Side-chain replacements in an antibody Fv directed at a DUF4279 domain-containing protein

A binder at this site must cover exposed hydrophobic side chains on a β-sheet while accommodating the charged and polar groups around them, which are costly to strip of water. The adjoining terminal loops are rich in serine, glycine and aspartate. The target is a DUF4279 domain-containing protein from Burkholderiales, and the binder is an antibody Fv. All structures and binding effects described here are computed, not measured.

Target sequence: MSESGSDRDFVSSVGLIITGAQLRPDEVTATLGMEPDECWRRGDSKRVGAELHEWGGWKKRLQRRDDRDPFSLELRLWADLLKGKVTELRCLRDAGCNLTLDCFISISGAALVEINPELQRDLSTLGIDLSFAIWASTDAG

Starting Fv: VH: QVQLVQSGAEVKKPGASVKVSCKAFGYTFTSRNIHWVRQAPGQGLEWVGWINPKSGETNYAQKFQGRVTMTRDTSISTAYMELSRLRSDDTAVYYCARTTMPVKAFGIWGQGTMVTVSS VL: DIQMTQSPSSVSASVGDRVTIACRASESIIIVLNWYQQRPGKAPQLLIYAADFLHSGVPSRFSGSGSGTDFTLTINSLQPEDFATYYCQQPYSSTYTFGGGTKLEIK

Predicted complex (target, then binder):
Amino acid sequence: MSESGSDRDFVSSVGLIITGAQLRPDEVTATLGMEPDECWRRGDSKRVGAELHEWGGWKKRLQRRDDRDPFSLELRLWADLLKGKVTELRCLRDAGCNLTLDCFISISGAALVEINPELQRDLSTLGIDLSFAIWASTDAG
Amino acid sequence: QVQLVQSGAEVKKPGASVKVSCKAFGYTFTSRNIHWVRQAPGQGLEWVGWINPKSGETNYAQKFQGRVTMTRDTSISTAYMELSRLRSDDTAVYYCARTTMPVKAFGIWGQGTMVTVSS
Amino acid sequence: DIQMTQSPSSVSASVGDRVTIACRASESIIIVLNWYQQRPGKAPQLLIYAADFLHSGVPSRFSGSGSGTDFTLTINSLQPEDFATYYCQQPYSSTYTFGGGTKLEIK
Repeated sequence: MSESGSDRDFVSSVGLIITGAQLRPDEVTATLGMEPDECWRRGDSKRVGAELHEWGGWKKRLQRRDDRDPFSLELRLWADLLKGKVTELRCLRDAGCNLTLDCFISISGAALVEINPELQRDLSTLGIDLSFAIWASTDAG
Repeated sequence: QVQLVQSGAEVKKPGASVKVSCKAFGYTFTSRNIHWVRQAPGQGLEWVGWINPKSGETNYAQKFQGRVTMTRDTSISTAYMELSRLRSDDTAVYYCARTTMPVKAFGIWGQGTMVTVSS
Repeated sequence: DIQMTQSPSSVSASVGDRVTIACRASESIIIVLNWYQQRPGKAPQLLIYAADFLHSGVPSRFSGSGSGTDFTLTINSLQPEDFATYYCQQPYSSTYTFGGGTKLEIK
């Protein structure tokens, strides 16, 4: 056994990111009934540096689940959580917000990611973009 | 069992060099980068750099550029860190550590090597 | 280099308390943040990786959260063995950096 239990081929995390020039974080929180992990308004200072945020933002990642769950289950969980909020999400889009599921994926080799047609339709109905940040290790090997 | 075993404590004078070794056991030595991290007494952790043991490629923190050289000998699964022109503020415990994929966490650490630089 | 700022630098707490430690990155590192525990006289040990994944064998009273630039480590129901120094660390950029550490002292 080369390593004790912590060396994984695939790690993923999915967060909901809502951005908009006129975004009011308190209104997004109230609309979705969810507290964000991080939020800001256009014109707020970025936490470090002198730059100002060019648009408002609202971010949430779900609490950690079993880290062996396939990536598609994380997306399904978000789709199910948001299913009852289609009208609210539409209101946010109509107000000029962009809604994205930010999918972080870190791999050390090859991995298969499958998104079945039902999940694709559900996300499309919710009006949510998928964005992938893929970090493939270039460590020795 | 995966482990990293380091060479013993060193006492050096200012201006000298020190070479610390880190021998890997229990995995394919060339499959993961080896990092070096130091800790002065009572202070925090400071990353020194890494070596890719397969290619020999290195990357050093800017503070150590020009004074540190990291090498390896794949035939004995051993990485080395040499620090030259030692000063008293180089007194520290020097750790080697191996990354855990895919997120490059330091899941395996050597026991540390105390290097004391005194006049 | 990405600067990592921890707060507080030290905290005193009693057994059973809830303790929260903050770590801030100078630029976004997404979720690529690790936490280490170092007991006196010992090498550091990996505690949490990728912001909120517990390393094998780590008690469930430890948890991590955050993304982007702001991260937290939480210890629920503090135990005597949790007396240690805690470091955050980013391996996102090509030059790794650690936070300055948070020393947790038992009252």

Numbering is sequential along each chain and follows no antibody scheme. Binder residues are marked heavy or light, and unmarked residues belong to the target. Each variant is compared with the parent sequence, meaning the best design up to that point.

Light Val32Phe, in CDR-L1, is predicted to weaken binding. The valine rests against target Phe104 and Trp135, on the sheet. The variant cannot be placed reliably on the target, so its contacts are unknown, but a phenyl ring may be too large to fit beside these aromatic side chains.

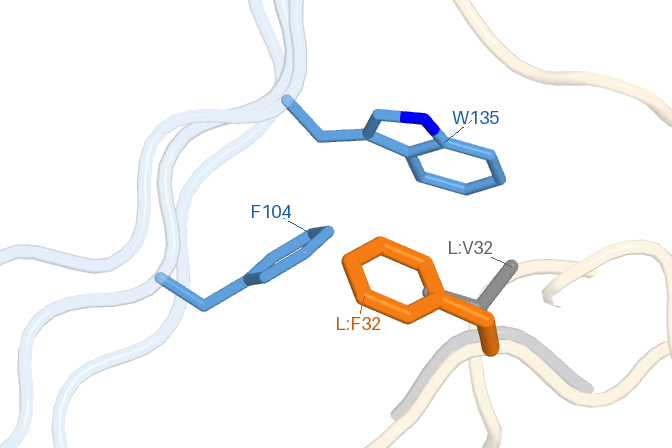
Light Val32Phe, overlaid on the parent pose near target Phe104 and Trp135, with the old side chain gray, the new one orange and target residues blue. In every panel, a dashed line is a polar contact in that particular model; the discussion ignores those that don't recur across predictions.

Light His55Glu, in CDR-L2, is predicted to strengthen binding and is carried forward. The histidine only grazes target Ser6, whereas the glutamate lies against Ser4 and hydrogen-bonds to it and to the Gly5 backbone. A carboxylate probably suits the hydroxyl and amide donors of this N-terminal loop. Nearby, light Tyr49 exchanges a hydrogen bond to Asp67 for contact with Arg8, and heavy Thr100 gains a hydrogen bond to Ser6.

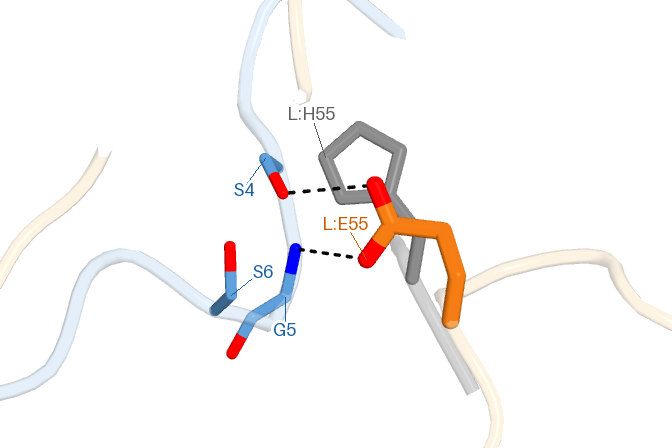
Light His55Glu with target Ser4, Gly5 and Ser6.

For heavy Thr100Asn/Pro102Phe, in CDR-H3, the prediction is much weaker binding. In the parent sequence, the threonine hydrogen-bonds to Ser6, and the proline nestles among Arg8, Phe10, Val11 and the strand from Ser106 to Ser108. No dependable pose emerges for the variant. Losing a compact, rigid residue there could be disruptive, although the two replacements cannot be judged separately.

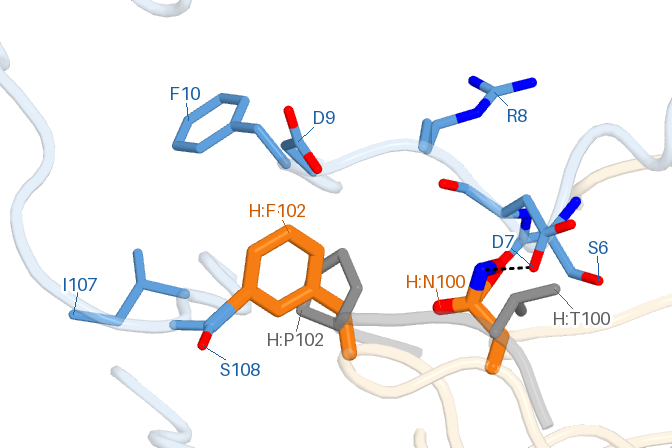
Heavy Thr100Asn/Pro102Phe with target Ser6 through Phe10, Ile107 and Ser108.

Heavy Val103Phe, also in CDR-H3, is expected to weaken binding. The valine touches Val11, and the phenylalanine keeps that contact while reaching Phe104 and Ser106. The added contacts do not explain the result, though the ring may strain the loop.

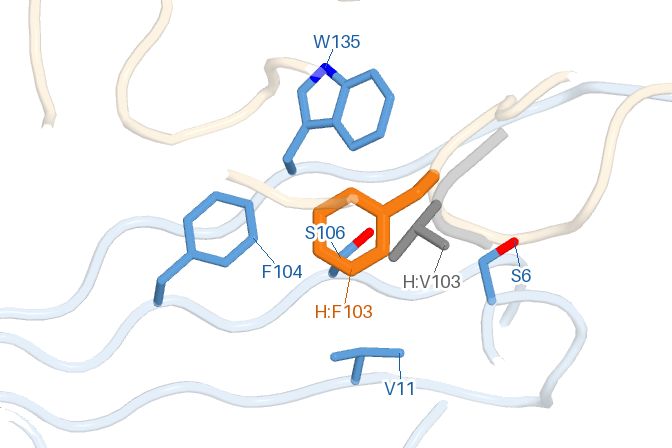
Heavy Val103Phe with target Val11, Phe104, Ser106 and Trp135.

Combining heavy Met101Tyr/light Tyr49Asn weakens predicted binding. The CDR-H3 methionine bonds through its backbone to Asp7 and Arg8 and lies against Ser108, Ser137 and Asp139. The framework tyrosine hydrogen-bonds to Arg8 and the Gly5 backbone. The variant's placement is uncertain, and either replacement could disturb the hold on the target's N-terminal loop.

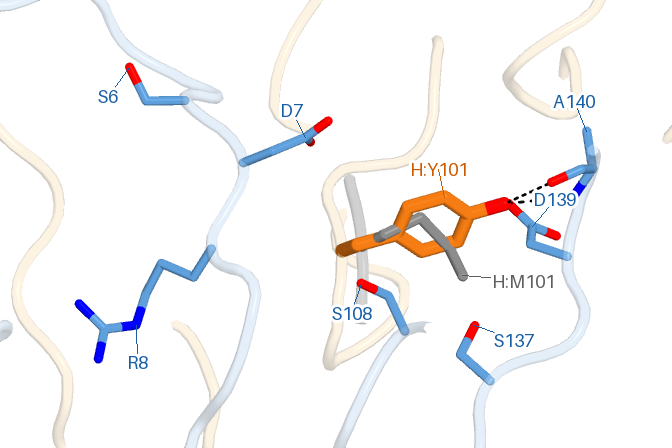
Heavy Met101Tyr with target Asp7, Arg8, Ser108, Ser137 and Asp139.

Heavy Val103Tyr/light Ile30Leu is predicted to weaken binding greatly. The valine contacts Val11 and the CDR-L1 isoleucine contacts Phe104 and Ala133, but the variant yields no trustworthy complex for comparison. The result fits poor tolerance of an aromatic ring at heavy position 103, although the leucine may also contribute.

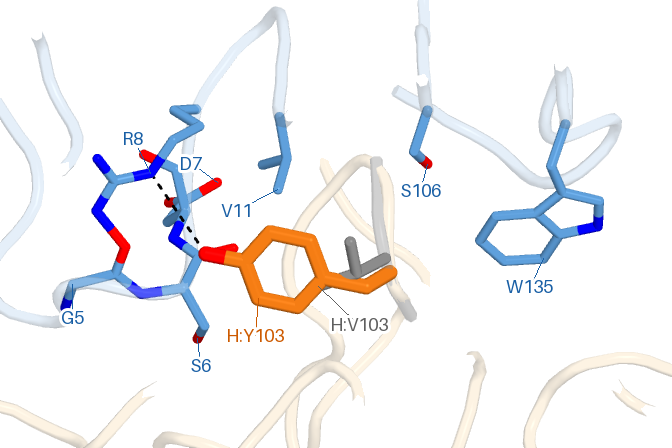
Heavy Val103Tyr with target Gly5 through Arg8, Val11, Ser106 and Trp135.

Heavy Ala105Phe/light Ile31Tyr is predicted to strengthen binding, and both replacements enter the parent sequence. The CDR-L1 tyrosine keeps the isoleucine's contacts with Arg61 and Phe104 and adds a hydrogen bond to Asp102. In CDR-H3, the alanine scarcely reaches Ser6, while the phenylalanine meets Asp139. The Fv shifts, so that light Asp52 gains a salt bridge to Arg61 and heavy Arg32 and heavy Arg98 lose theirs to Asp7. This variant alone cannot apportion the benefit.

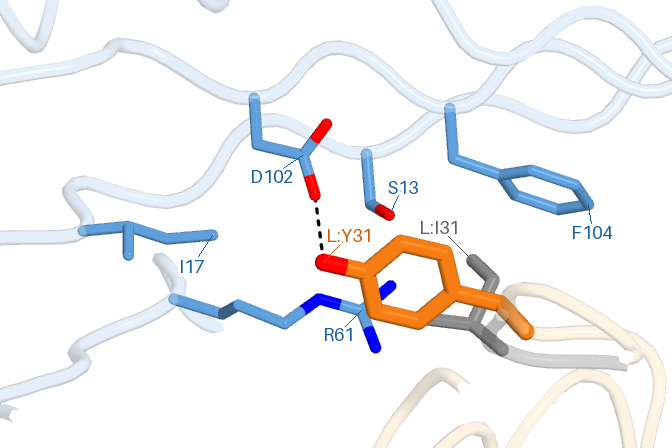
Light Ile31Tyr with target Ser13, Ile17, Arg61, Asp102 and Phe104.

With light Asp52Arg, in CDR-L2, computed binding weakens sharply. The aspartate pairs with target Arg61, and arginine would put a like charge in its place. Repulsion is a plausible cause, though the variant has no reliable pose to confirm it.

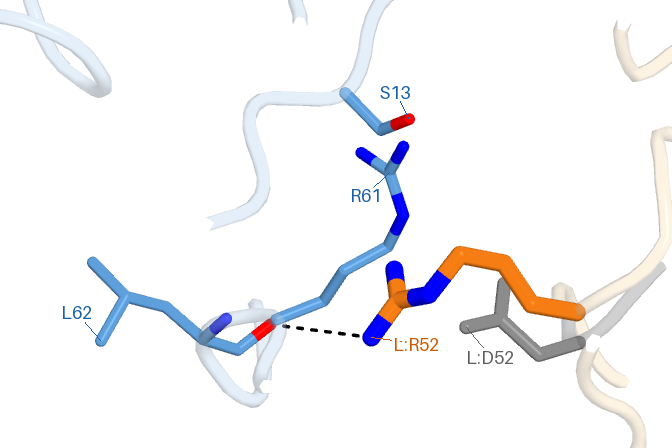
Light Asp52Arg with target Ser13, Arg61 and Leu62.

Heavy Phe105Ala/light Pro91Ser is predicted to strengthen binding and becomes the parent sequence. The restored alanine gives up the Asp139 contact, and the CDR-L3 serine, like the proline, only brushes Trp135. The pose shifts again, recovering the salt bridges to Asp7 and the hydrogen bond from heavy Thr100 to Ser6. These polar contacts may explain the gain, which cannot be assigned to either replacement alone.

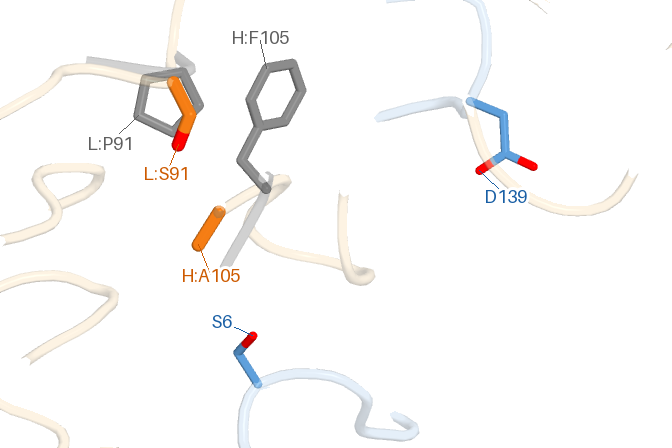
Heavy Phe105Ala/light Pro91Ser with target Ser6 and Asp139.

Light Tyr31Trp weakens modelled binding. The tyrosine hydrogen-bonds to both Arg61 and Asp102. Tryptophan instead lies against Phe104, Ile105, Ala133 and Trp135 and bonds to Ser106. Broader hydrophobic contact apparently does not make up for losing the charged partners.

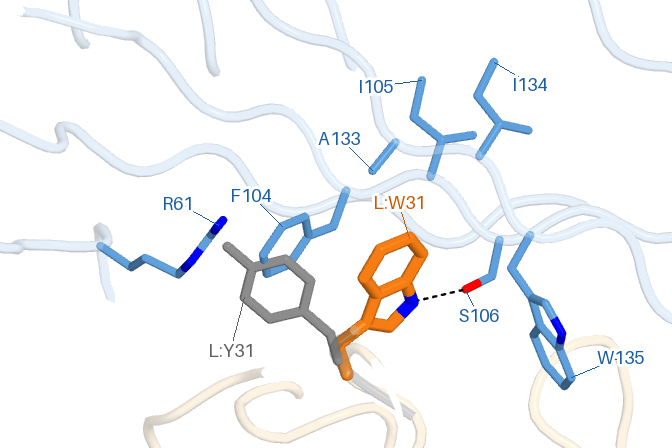
Light Tyr31Trp with target Arg61, Phe104, Ser106, Ala133 and Trp135.

Light Tyr31Ile, a return to the starting residue, is predicted to weaken binding greatly. Isoleucine touches Ser13, Arg61 and Phe104, but its side chain cannot form hydrogen bonds. This single replacement isolates the tyrosine's contribution and, together with the tryptophan variant, suggests that the site prefers a ring that presents a hydroxyl to Arg61 and Asp102.

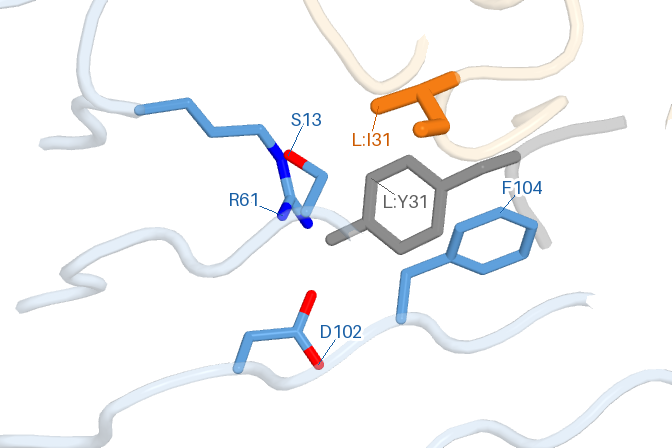
Light Tyr31Ile with target Ser13, Arg61, Asp102 and Phe104.

Heavy Ser31Arg, in CDR-H1, leaves predicted binding essentially unchanged and is not retained. The serine makes no persistent contact, and the arginine only skims Ala140 and Gly141, as might be expected at the rim of an interface.

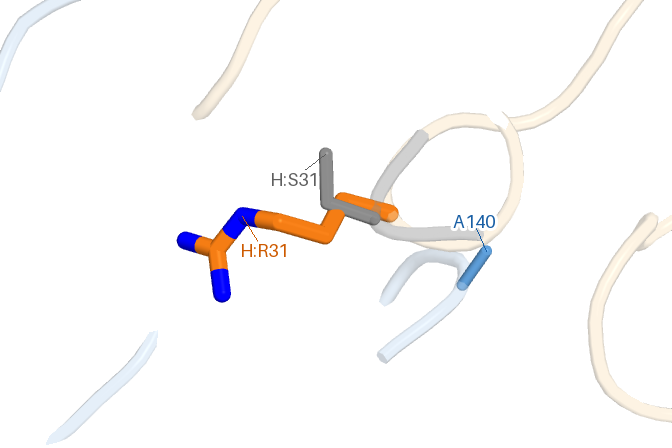
Heavy Ser31Arg with target Ala140.

Heavy Thr100Gly/Val103Pro is expected to weaken binding severely. Glycine loses the threonine's hydrogen bond to Ser6, and proline gives up the valine's contact with Val11 for a glancing approach to Ser106 and Trp135. Heavy Arg32 and heavy Met101 also lose their bonds to Asp7, although heavy Lys104 gains a salt bridge to Asp139. Both replacements alter backbone flexibility, so either could reshape CDR-H3.

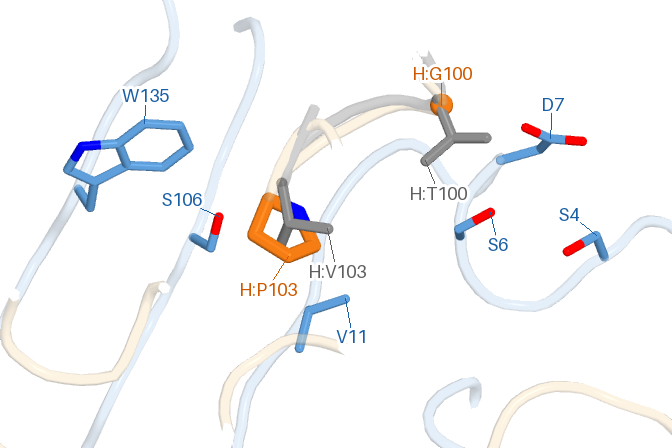
Heavy Thr100Gly/Val103Pro with target Ser6, Asp7, Val11, Ser106 and Trp135.

Heavy Ile108Thr/light Ser91Pro is predicted to strengthen binding, and the pair is kept. Neither residue at heavy position 108, in CDR-H3, makes lasting target contact, and light position 91 stays at the fringe of Trp135, so direct contacts do not explain the gain. The effect may be indirect, since heavy Asn33 gains a backbone hydrogen bond with Ala140 and contact with Gly141, while some CDR-H3 contacts with Ser108 and Ser137 disappear.

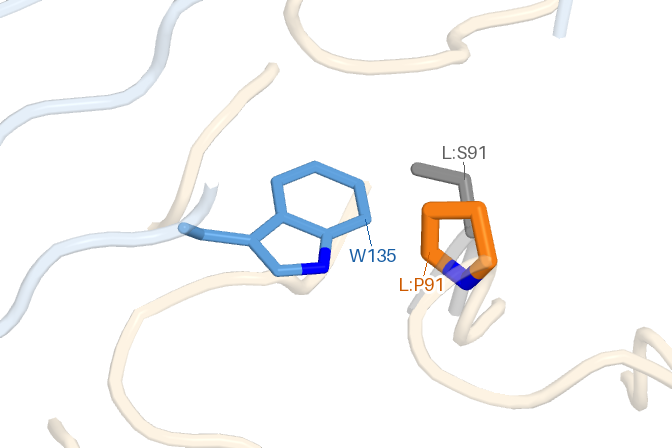
Light Ser91Pro with target Trp135.

Light Phe53Met, in CDR-L2, weakens predicted binding. The ring covers Val11, Ser13 and Gln63, whereas methionine contacts Val11 and Arg64, and neighboring light Asp52 loses its backbone hydrogen bond to Gln63. A flat, rigid side chain may fit this part of the sheet better than a flexible one.

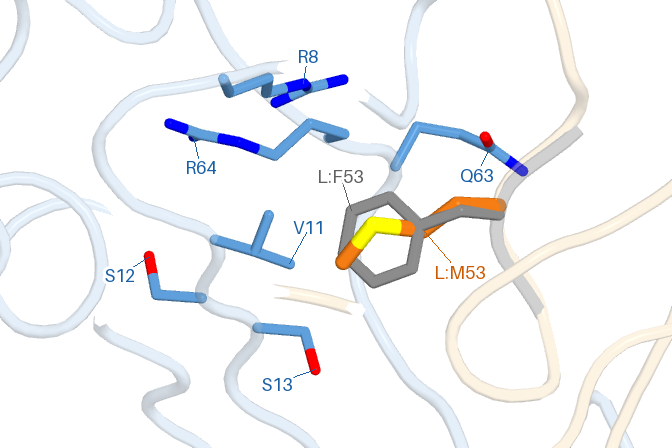
Light Phe53Met with target Val11, Ser13, Gln63 and Arg64.

For heavy Thr99Ile/light Tyr49Asn, binding is predicted to be far weaker. The CDR-H3 threonine hydrogen-bonds to the Gly141 backbone, and the tyrosine engages Gly5, Ser6, Arg8 and Val11. Neither new residue stays in contact with the target. Both variants containing light Tyr49Asn fare poorly, which suggests that asparagine is too short, but neither tests it alone.

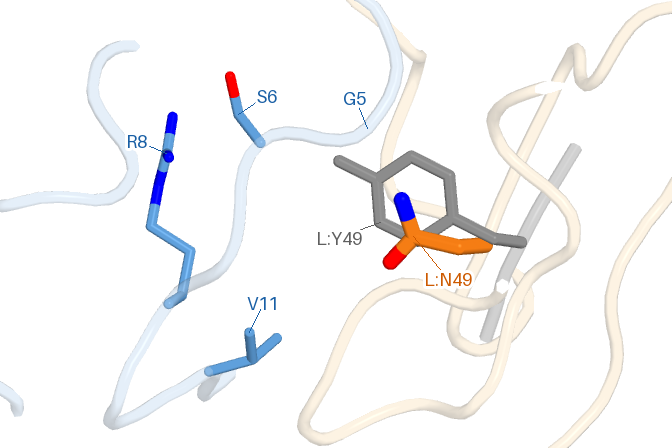
Light Tyr49Asn with target Gly5, Ser6, Arg8 and Val11.

The best design overall differs from the start by heavy Ile108Thr/light Ile31Tyr/light His55Glu. It is predicted to bind far more strongly than the starting Fv, and its interface is modelled with confidence.

Final Fv: VH: QVQLVQSGAEVKKPGASVKVSCKAFGYTFTSRNIHWVRQAPGQGLEWVGWINPKSGETNYAQKFQGRVTMTRDTSISTAYMELSRLRSDDTAVYYCARTTMPVKAFGTWGQGTMVTVSS VL: DIQMTQSPSSVSASVGDRVTIACRASESIIYVLNWYQQRPGKAPQLLIYAADFLESGVPSRFSGSGSGTDFTLTINSLQPEDFATYYCQQPYSSTYTFGGGTKLEIK

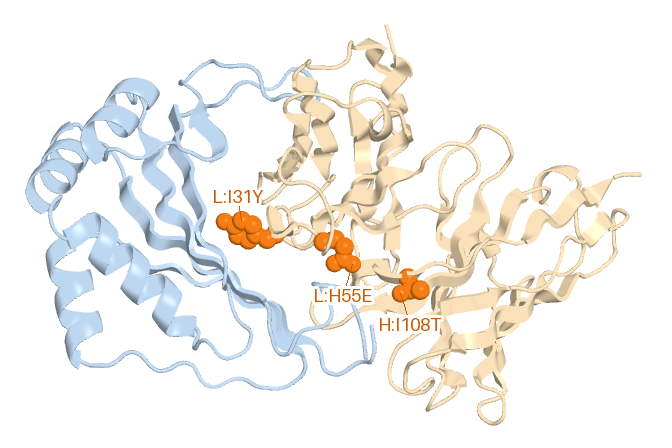
The final complex, with the target pale blue, the binder pale orange and the side chains that differ from the start as orange spheres.

The predictions favor a binder that covers the target's sheet and supplies polar partners around it. The clearest preferences are light Tyr31 for hydrogen bonds to Arg61 and Asp102, a carboxylate at light position 52 facing Arg61, another at light position 55 facing Ser4 and Gly5, and an aromatic ring at light position 53 over Val11 and Ser13. Compact hydrophobic side chains suit light position 32, against Phe104 and Trp135, and heavy position 103, against Val11. Paired replacements give less direct support for keeping light Tyr49 and the heavy stretch from Thr99 to Pro102, which engage the terminal loops, and the modelled contacts suggest preserving the heavy-chain arginines that pair with Asp7. The predictions argue against aromatic bulk at light position 32 or heavy position 103, positive charge at light position 52, and trading the hydrogen bonds of light Tyr31 for more hydrophobic contact.